Engineer: The target is a bacterial lipoyl-binding domain-containing protein, and the binder is an antibody Fv.

Target: MAAPSDRRYTRTHVWARRGDNGDVQVGLTHVPGTYLGEAVYVELPPLDAEVAIGEPVGLIESSSAVCEVVAPVSGIIVEINPAAEHSPETITADPYGEGWLLMVRPAAPAELDSLLTCEEYERLAG

Starting design: VH: QVQLLESGAELARPGASVKLSCKASGYSFTRHSIQWVRQRPGQGLEWIGAIVLRFNLPRYSQKFKGKATLTADTSSSTASMQLSSLASEDSAVYYCARLYEANEYWGQGTSVTVSS VL: DIQMTQSPSSLSASLGGKVTITCKANQDIFIELAWYQHKPGKGPRLLIYYAMNLRSGISSRFSGSGSGRDYSFSISNLEPEDAATYYCLQQLMEKETFGGGTKLEIK

Predicted starting complex, target first:
């Protein structure tokens, strides 16, 4: 599965994509699914929580493993994907689409531009 | 300044338990995991486990399941490891640490000696 | 648990030379690997994180590379203070494993 070119990436296997209103959509790449398998539980920060770039802010759990979600940008949580709580398997089944996790209103919009391109991420992820 | 201050040396008999503590300061305690590592005399480093403080979630290497129990008290910013059913091979220096990407902070190490 | 095989267990090298240490995982760890230096009487010291990123303040004589299951660490232009034991640490799935260590002696 190739990393989409319309978004930026972290070394912690998180993608971030700027939406039309400037808010940043966040999800996992395809890599966590290779060791988690099917996700069965997710814990995400509440709405209005403040997060900092590099902060572990969420947790994805399968029957065999746990993955931390590390914030790719600093800001305020403005949306949580309702499907993540009710159908956590989508997180690993469609990580770049319906399996998105949260939306961040960025405190420092330039942080997104400092993240990896899809080409840089694919070189690291192998 | 991030600091991890470990409890003092322990001397125990075989079969006993000890509880080691690690008091954190200089950062928001619940925003980072605390890890535990040991080194037996003349041996390499062994990862014991970690506790993800935001979620109060301990994780252990398979070798240390049933041996180590990781807990934390957020009101005192203190992580703890209980070692049970001590045997002579548990004699080691035990470190707590906060390790993430380029950032590393180590406690000073706590010596545990198990003698009959 | 992920198993890490670190090679060699010890080596001896001359000042100014170059050494290479390897770690092999029993599964893909997606560059989630660090390299540590450990000297007697001191705590471990992080040199490299995410397989290839040199920590700020660490000499560029240290380098790391690799992907998948196979990772390498090198020290060039060896100096006397490089005598130490070196460890890889895999960090995938927030469960970590040290390699067995490599004791480096400078002759």
């Amino acid at each position: 599965m190739a990393a989409p070119s319309d978004r930026r990436y972290t070394r912690t296997h998180v993608w971030a994509r700027r939406g039309d209103n400037g808010d940043v959509q966040v999800g996992l790449t395809h890599v966590p699914g290779t060791y988690l398998g099917e996700a069965v539980y997710v814990e995400l920060p509440p709405l209005d929580a403040e997060v900092a770039i590099g902060e572990p802010v969420g947790l994805i759990e399968s029957s065999s493993a746990v993955c931390e979600v590390v914030a790719p940008v600093s800001g305020i949580i403005v949306e949580i994907n309702p499907a993540a709580e009710h159908s956590p398997e989508t997180i690993t089944a469609d990580p770049y689409g319906e399996g998105w996790l949260l939306m961040v209103r960025p405190a420092a919009p330039a942080e997104l531009d400092s993240l990896l391109t899809c080409e840089e991420y694919e070189r690291l992820a192998g | 300044q991030v600091q991890l201050l470990e409890s003092g040396a322990e001397l125990a008999r075989p079969g006993a338990s000890v509880k080691l503590s690690c008091k954190a300061s200089g950062y928001s305690f619940t925003r980072h995991s605390i890890q535990w590592v040991r080194q037996r005399p003349g041996q390499g480093l062994e990862w014991i486990g970690a506790i993800v403080l935001r979620f109060n979630l301990p994780r252990y290497s398979q070798k240390f399941k049933g041996k180590a129990t990781l807990t934390a008290d957020t009101s005192s910013s203190t992580a703890s490891m209980q070692l049970s059913s001590l045997a002579s091979e548990d004699s080691a220096v035990y470190y707590c640490a906060r390790l993430y990407e380029a950032n590393e902070y180590w406690g000073q190490g706590t010596s545990v000696t198990v003698s009959s | 648990d992920i198993q890490m095989t670190q090679s060699p267990s010890s080596l001896s090298a001359s000042l100014g030379g170059k050494v290479t240490i390897t770690c092999k995982a029993n599964q893909d760890i997606f560059i989630e690997l660090a390299w540590y230096q450990h000297k007697p009487g001191k705590g471990p010291r992080l040199l490299i994180y995410y397989a290839m990123n040199l920590r700020s303040g660490i000499s560029s004589r240290f380098s790391g590379s690799g992907s998948g299951r196979d990772y390498s660490f090198s020290i060039s232009n060896l100096e006397p203070e490089d005598a130490a034991t070196y460890y890889c640490l895999q960090q995938l799935m927030e469960k970590e494993t040290f390699g067995g260590g490599t004791k480096l002696e400078i002759k």

Where is the site?

Analyst: With each chain numbered sequentially, it spans target helices (Val31, Tyr35, Arg123 to Ala125), strands (His13, Glu50, Val57 to Leu59, Glu68) and loops (Arg11, Glu55, Pro56). Every structure and binding outcome here is computed, not measured.

Engineer: Light-chain Ile31, in CDR-L1, rests against target Leu124. How would binding shift with p.Ile31Val?

Analyst: The prediction is essentially unchanged, so the baseline stays. Valine still reaches Leu124, suggesting the extra carbon adds little.

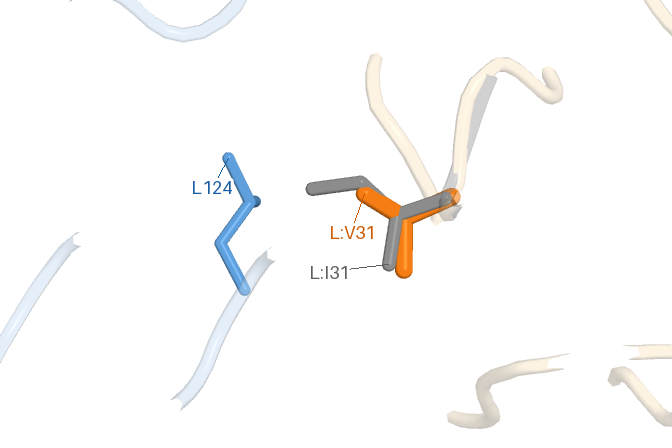
Light-chain p.Ile31Val beside target Leu124, with the old side chain gray, the new one orange and the target blue. Only one of the repeated predictions is pictured each time, with dashes for its possible hydrogen bonds; the discussion ignores those that don't recur across predictions.

Engineer: Heavy-chain Phe55, in CDR-H2, covers target Glu43, Gly58 and Leu59; light-chain Met93, in CDR-L3, touches target Tyr35 and Ala65. Hypothetically, would heavy-chain p.Phe55Arg/light-chain p.Met93Val make binding worse or better?

Analyst: Worse, by prediction, so both are dropped. The variant has no reliable modelled placement. Lost nonpolar packing is plausible, but neither mutation can be singled out.

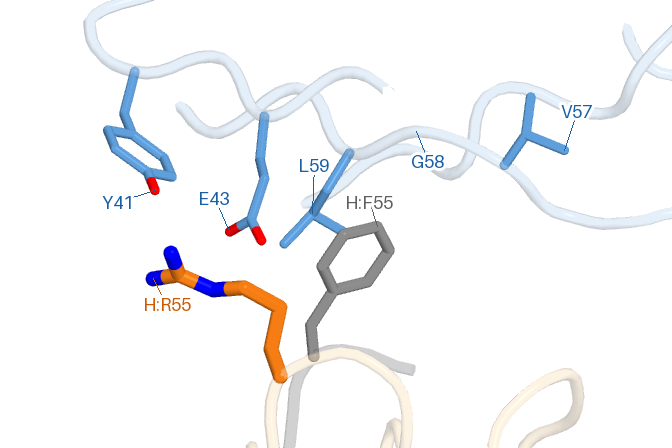
Heavy-chain p.Phe55Arg, overlaid on the earlier pose, near target Glu43, Gly58 and Leu59.

Engineer: Light-chain Leu92, in CDR-L3, touches target Tyr35. Claim: p.Leu92Phe binds better than the baseline. Agree or disagree?

Analyst: Agree; it is predicted to bind far better and becomes the baseline. Phenylalanine keeps Tyr35 and adds target Val31, while light-chain Phe30 trades target Thr34 for His13 and Ala125. The broad ring probably fills this nonpolar patch more fully.

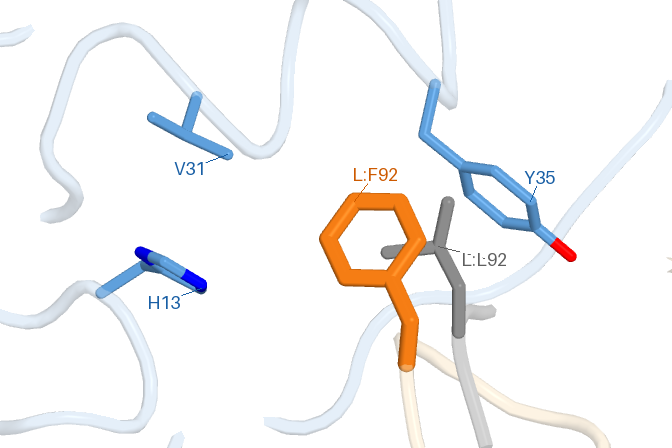
Light-chain p.Leu92Phe with target His13, Val31 and Tyr35.

Engineer: Heavy-chain Arg31, in CDR-H1, forms salt bridges with target Glu50 and Glu55. Does the p.Arg31Lys variant hold on more tightly?

Analyst: Seemingly not; its predicted grip stays similar, and arginine remains. Lysine keeps the Glu55 bridge and hydrogen-bonds to the Glu50 backbone, so either positive side chain appears to serve.

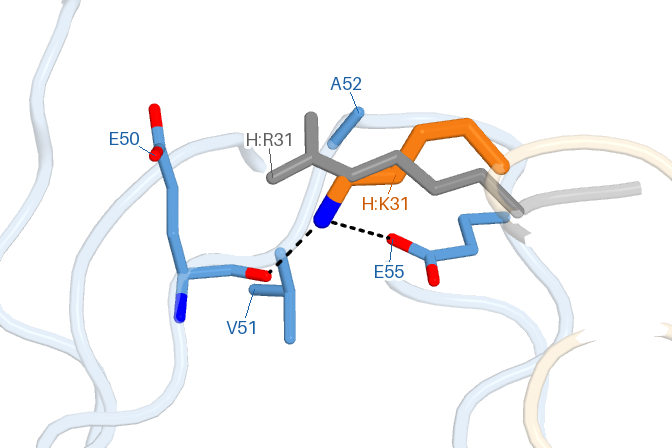
Heavy-chain p.Arg31Lys near target Glu50 and Glu55.

Engineer: Heavy-chain Leu57, in CDR-H2, lies against target Leu59. How would binding shift with p.Leu57Lys?

Analyst: It is predicted to strengthen, making this the baseline. Lysine retains Leu59 and adds a salt bridge to target Glu61. Its carbon chain likely stands in for leucine while its tip complements the acidic surroundings.

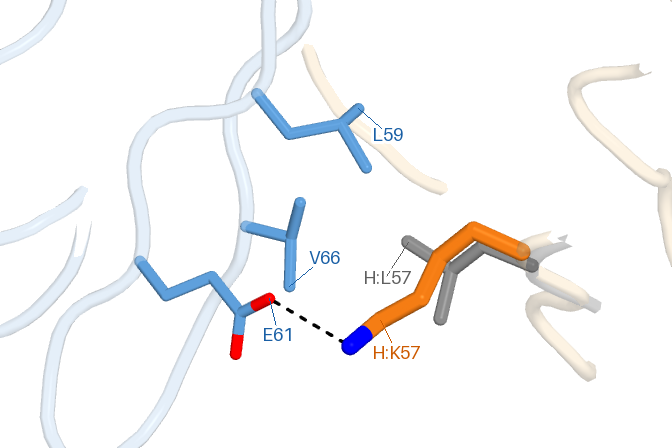
Heavy-chain p.Leu57Lys with target Leu59, Glu61 and Val66.

Engineer: Heavy-chain Arg54, also in CDR-H2, bridges to target Glu55, hydrogen-bonds to the Glu50 backbone and touches Val57. Would p.Arg54Lys be worse or better?

Analyst: Worse in the model, so arginine stays. Lysine keeps only the Glu55 bridge. Charge alone seems insufficient: arginine's flat guanidinium group can bond in several directions while packing.

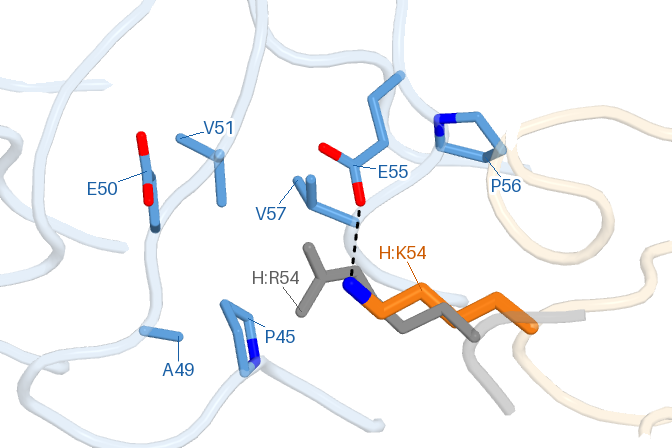
Heavy-chain p.Arg54Lys near target Glu50, Glu55 and Val57.

Engineer: Light-chain Phe30, in CDR-L1, contacts target His13, Val31 and Ala125. Claim: p.Phe30Tyr improves on the baseline. Agree?

Analyst: Disagree; predicted binding is about equal, and phenylalanine stays. Tyrosine meets the same residues, so the ring probably does the work and the hydroxyl adds little.

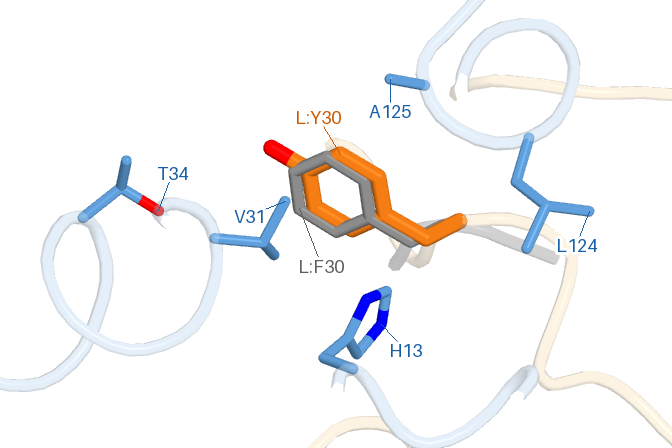
Light-chain p.Phe30Tyr with target His13, Val31 and Ala125.

Engineer: Light-chain Phe92 now sits against target His13, Val31 and Tyr35. Does p.Phe92Pro hold on more tightly?

Analyst: Seemingly not; its predicted grip loosens sharply, and it is discarded. Proline makes no lasting target contact, and neighboring light-chain Met93 loses target Pro32 and Cys67. Proline likely leaves the patch unfilled and may reshape the loop.

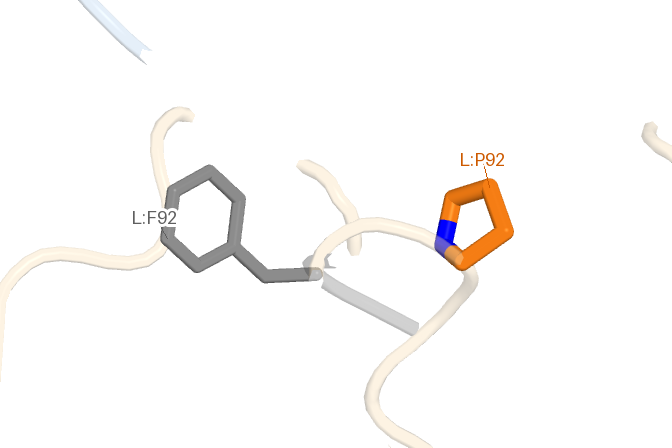
Light-chain p.Phe92Pro, with the old binder overlaid on the new pose and no target residue close enough to draw.

Engineer: Heavy-chain Arg31 pairs with target Glu50 and Glu55, and light-chain Phe92 covers target His13, Val31 and Tyr35. How would binding shift with heavy-chain p.Arg31Val/light-chain p.Phe92Ile?

Analyst: It is predicted to weaken greatly, so neither is kept. Valine touches Glu55 but cannot form salt bridges, and isoleucine reaches only Tyr35. Either loss could matter; their shares are unknown.

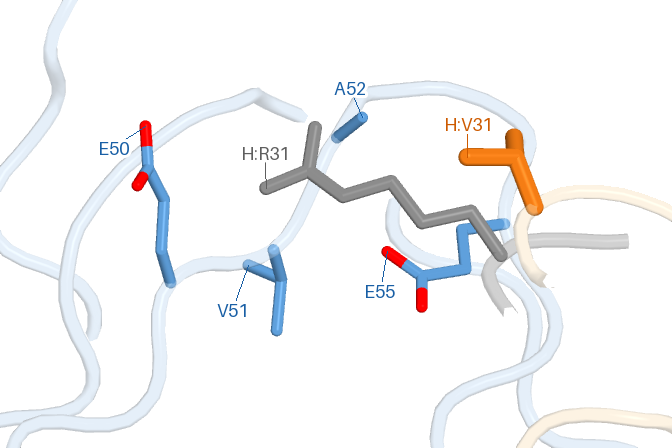
Heavy-chain p.Arg31Val near target Glu50 and Glu55.

Engineer: Back to heavy-chain Arg54, with its contacts to target Glu50, Glu55 and Val57. Would p.Arg54Ile be worse or better?

Analyst: Far worse, by prediction, and the baseline holds. Isoleucine only grazes target Pro56. Nonpolar bulk apparently cannot replace arginine's reach, charge and hydrogen bonding.

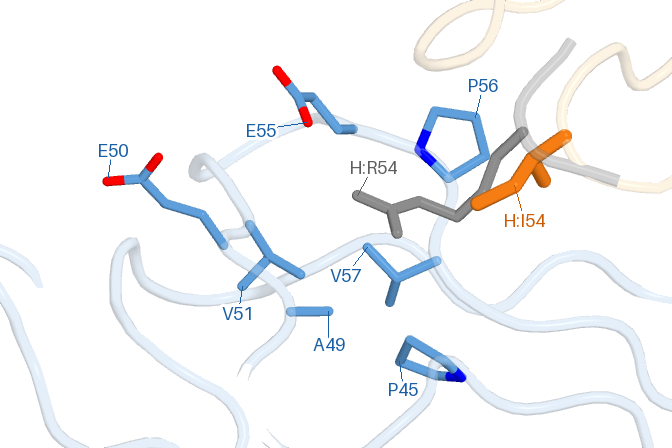
Heavy-chain p.Arg54Ile near target Glu55, Pro56 and Val57.

Engineer: Claim: replacing that same arginine through heavy-chain p.Arg54Ser gives a better binder. Agree or disagree?

Analyst: Disagree; it is predicted to bind far worse and is set aside. Serine hydrogen-bonds to the target Pro56 backbone but gives up all of arginine's contacts. A short polar group seems unable to span this acidic patch.

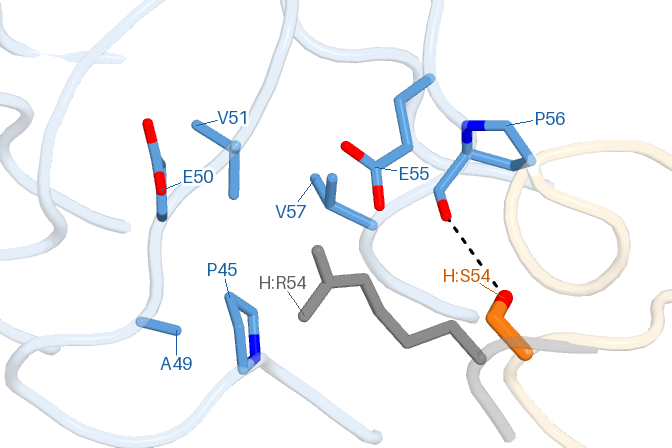
Heavy-chain p.Arg54Ser near target Glu50, Glu55 and Pro56.

Engineer: Light-chain Ile31 touches target Leu124, while light-chain Arg55, in CDR-L2, has no stable target contact. Does p.Ile31Glu/p.Arg55Lys hold on more tightly?

Analyst: Seemingly yes; predicted binding improves, and both enter the baseline. Glutamate keeps Leu124 and forms salt bridges with target Arg11 and Arg123, while lysine also lacks a stable contact. Matching this basic patch is the likely explanation, though neither mutation appears alone.

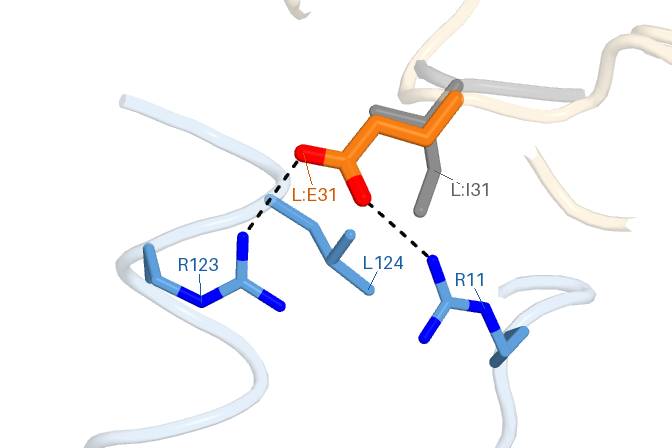
Light-chain p.Ile31Glu with target Arg11, Arg123 and Leu124.

Engineer: In CDR-L1, light-chain Gln27 brushes target Tyr35, and light-chain Asp28 has no consistent partner. How would binding shift with p.Gln27Tyr/p.Asp28Asn?

Analyst: No real shift is predicted, and neither is retained. Tyrosine merely skims target Thr34 and Tyr35, and asparagine finds no partner. Both positions appear peripheral.

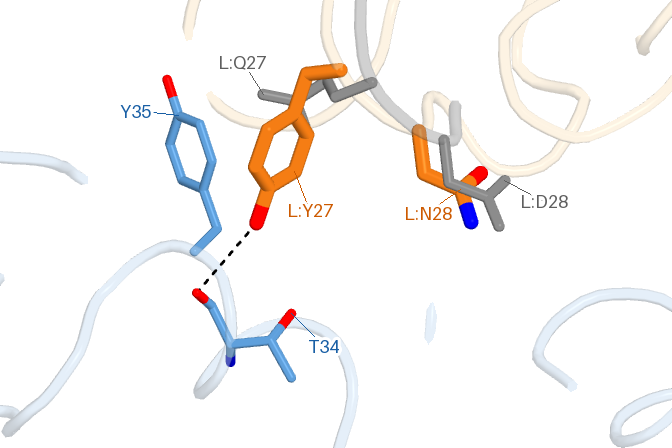
Light-chain p.Gln27Tyr/p.Asp28Asn near target Thr34 and Tyr35.

Engineer: Light-chain Glu32, in CDR-L1, hydrogen-bonds to target His13, and light-chain Tyr50, in CDR-L2, leans on target Arg11. Would p.Glu32Arg/p.Tyr50Arg be worse or better?

Analyst: Far worse in the model, so both are rejected. The antibody docks differently: Arg32 reaches target Glu120 and the Ser114 and Leu115 backbone, and both new arginines lie near target Arg8. Added positive charge probably disfavors the original basic patch, but the mutations cannot be separated.

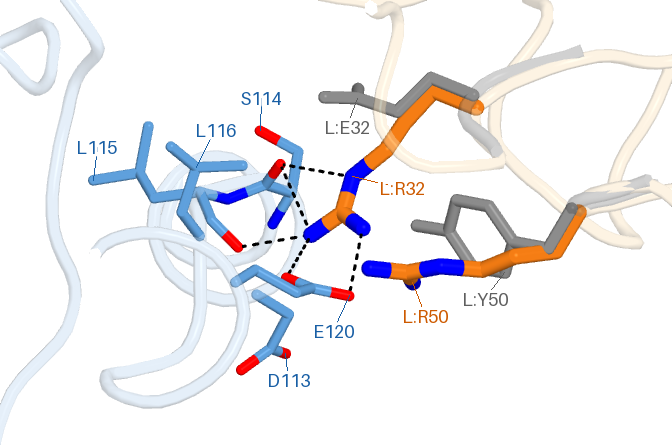
Light-chain p.Glu32Arg/p.Tyr50Arg near target Ser114, Leu115 and Glu120, with the old binder overlaid on the new pose.

Engineer: Light-chain Glu94, in CDR-L3, has no persistent target contact in this baseline. Claim: p.Glu94Met binds better. Agree?

Analyst: Disagree; the prediction is about equal, and glutamate stays. Methionine lies against target Glu68, but heavy-chain Val52 and Arg59 lose that residue, including a salt bridge. Gain and loss may cancel.

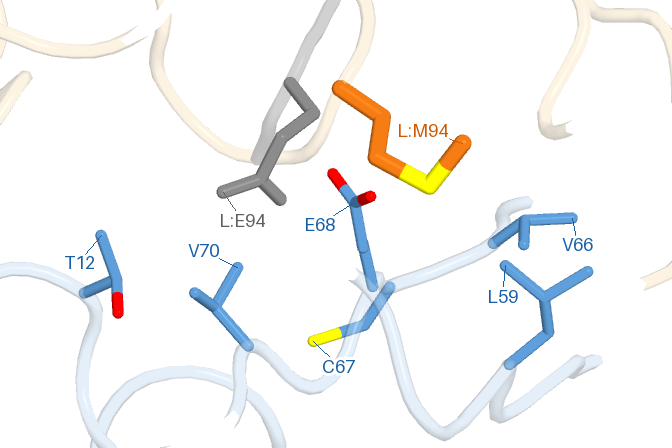
Light-chain p.Glu94Met near target Val66, Cys67 and Glu68.

Engineer: Which design is best overall?

Analyst: The one with heavy-chain p.Leu57Lys and light-chain p.Ile31Glu/p.Arg55Lys/p.Leu92Phe. It is predicted to bind far better than the start, with a confidently modelled interface.

Its sequence: VH: QVQLLESGAELARPGASVKLSCKASGYSFTRHSIQWVRQRPGQGLEWIGAIVLRFNKPRYSQKFKGKATLTADTSSSTASMQLSSLASEDSAVYYCARLYEANEYWGQGTSVTVSS VL: DIQMTQSPSSLSASLGGKVTITCKANQDIFEELAWYQHKPGKGPRLLIYYAMNLKSGISSRFSGSGSGRDYSFSISNLEPEDAATYYCLQQFMEKETFGGGTKLEIK

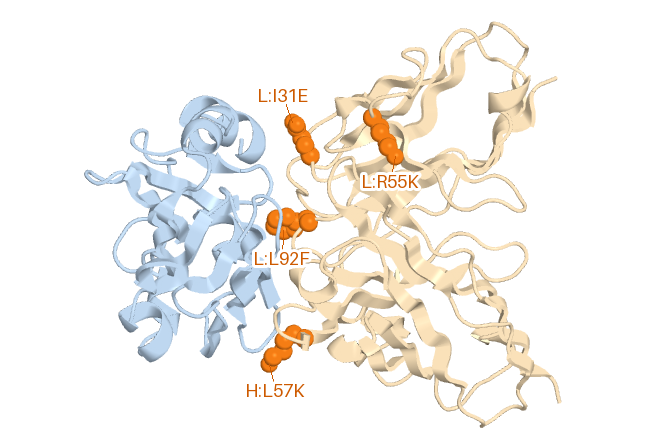
The whole final complex, with the target pale blue, the binder pale orange and side chains that differ from the start as orange spheres.

Engineer: What does this target want from a binder?

Analyst: The predictions favor aromatic rings at light-chain 92 and 30, over the target's His13 and Val31 patch, flanked by light-chain Met93. They favor positive charge facing target Glu50 and Glu55: arginine specifically at heavy-chain 54, and arginine or lysine at heavy-chain 31. Heavy-chain Phe55 and Lys57 cover target Leu59; lysine is preferred to leucine at 57, although its Glu61 bridge is absent from the final model. Near target Arg11 and Arg123 the preference seems to reverse, toward glutamate at light-chain 31, with light-chain Glu32 bonding to target His13.

They argue against proline or smaller aliphatic residues at light-chain 92, short or uncharged residues at heavy-chain 54, paired arginines at light-chain 32 and 50, and removing heavy-chain Phe55 and light-chain Met93 together.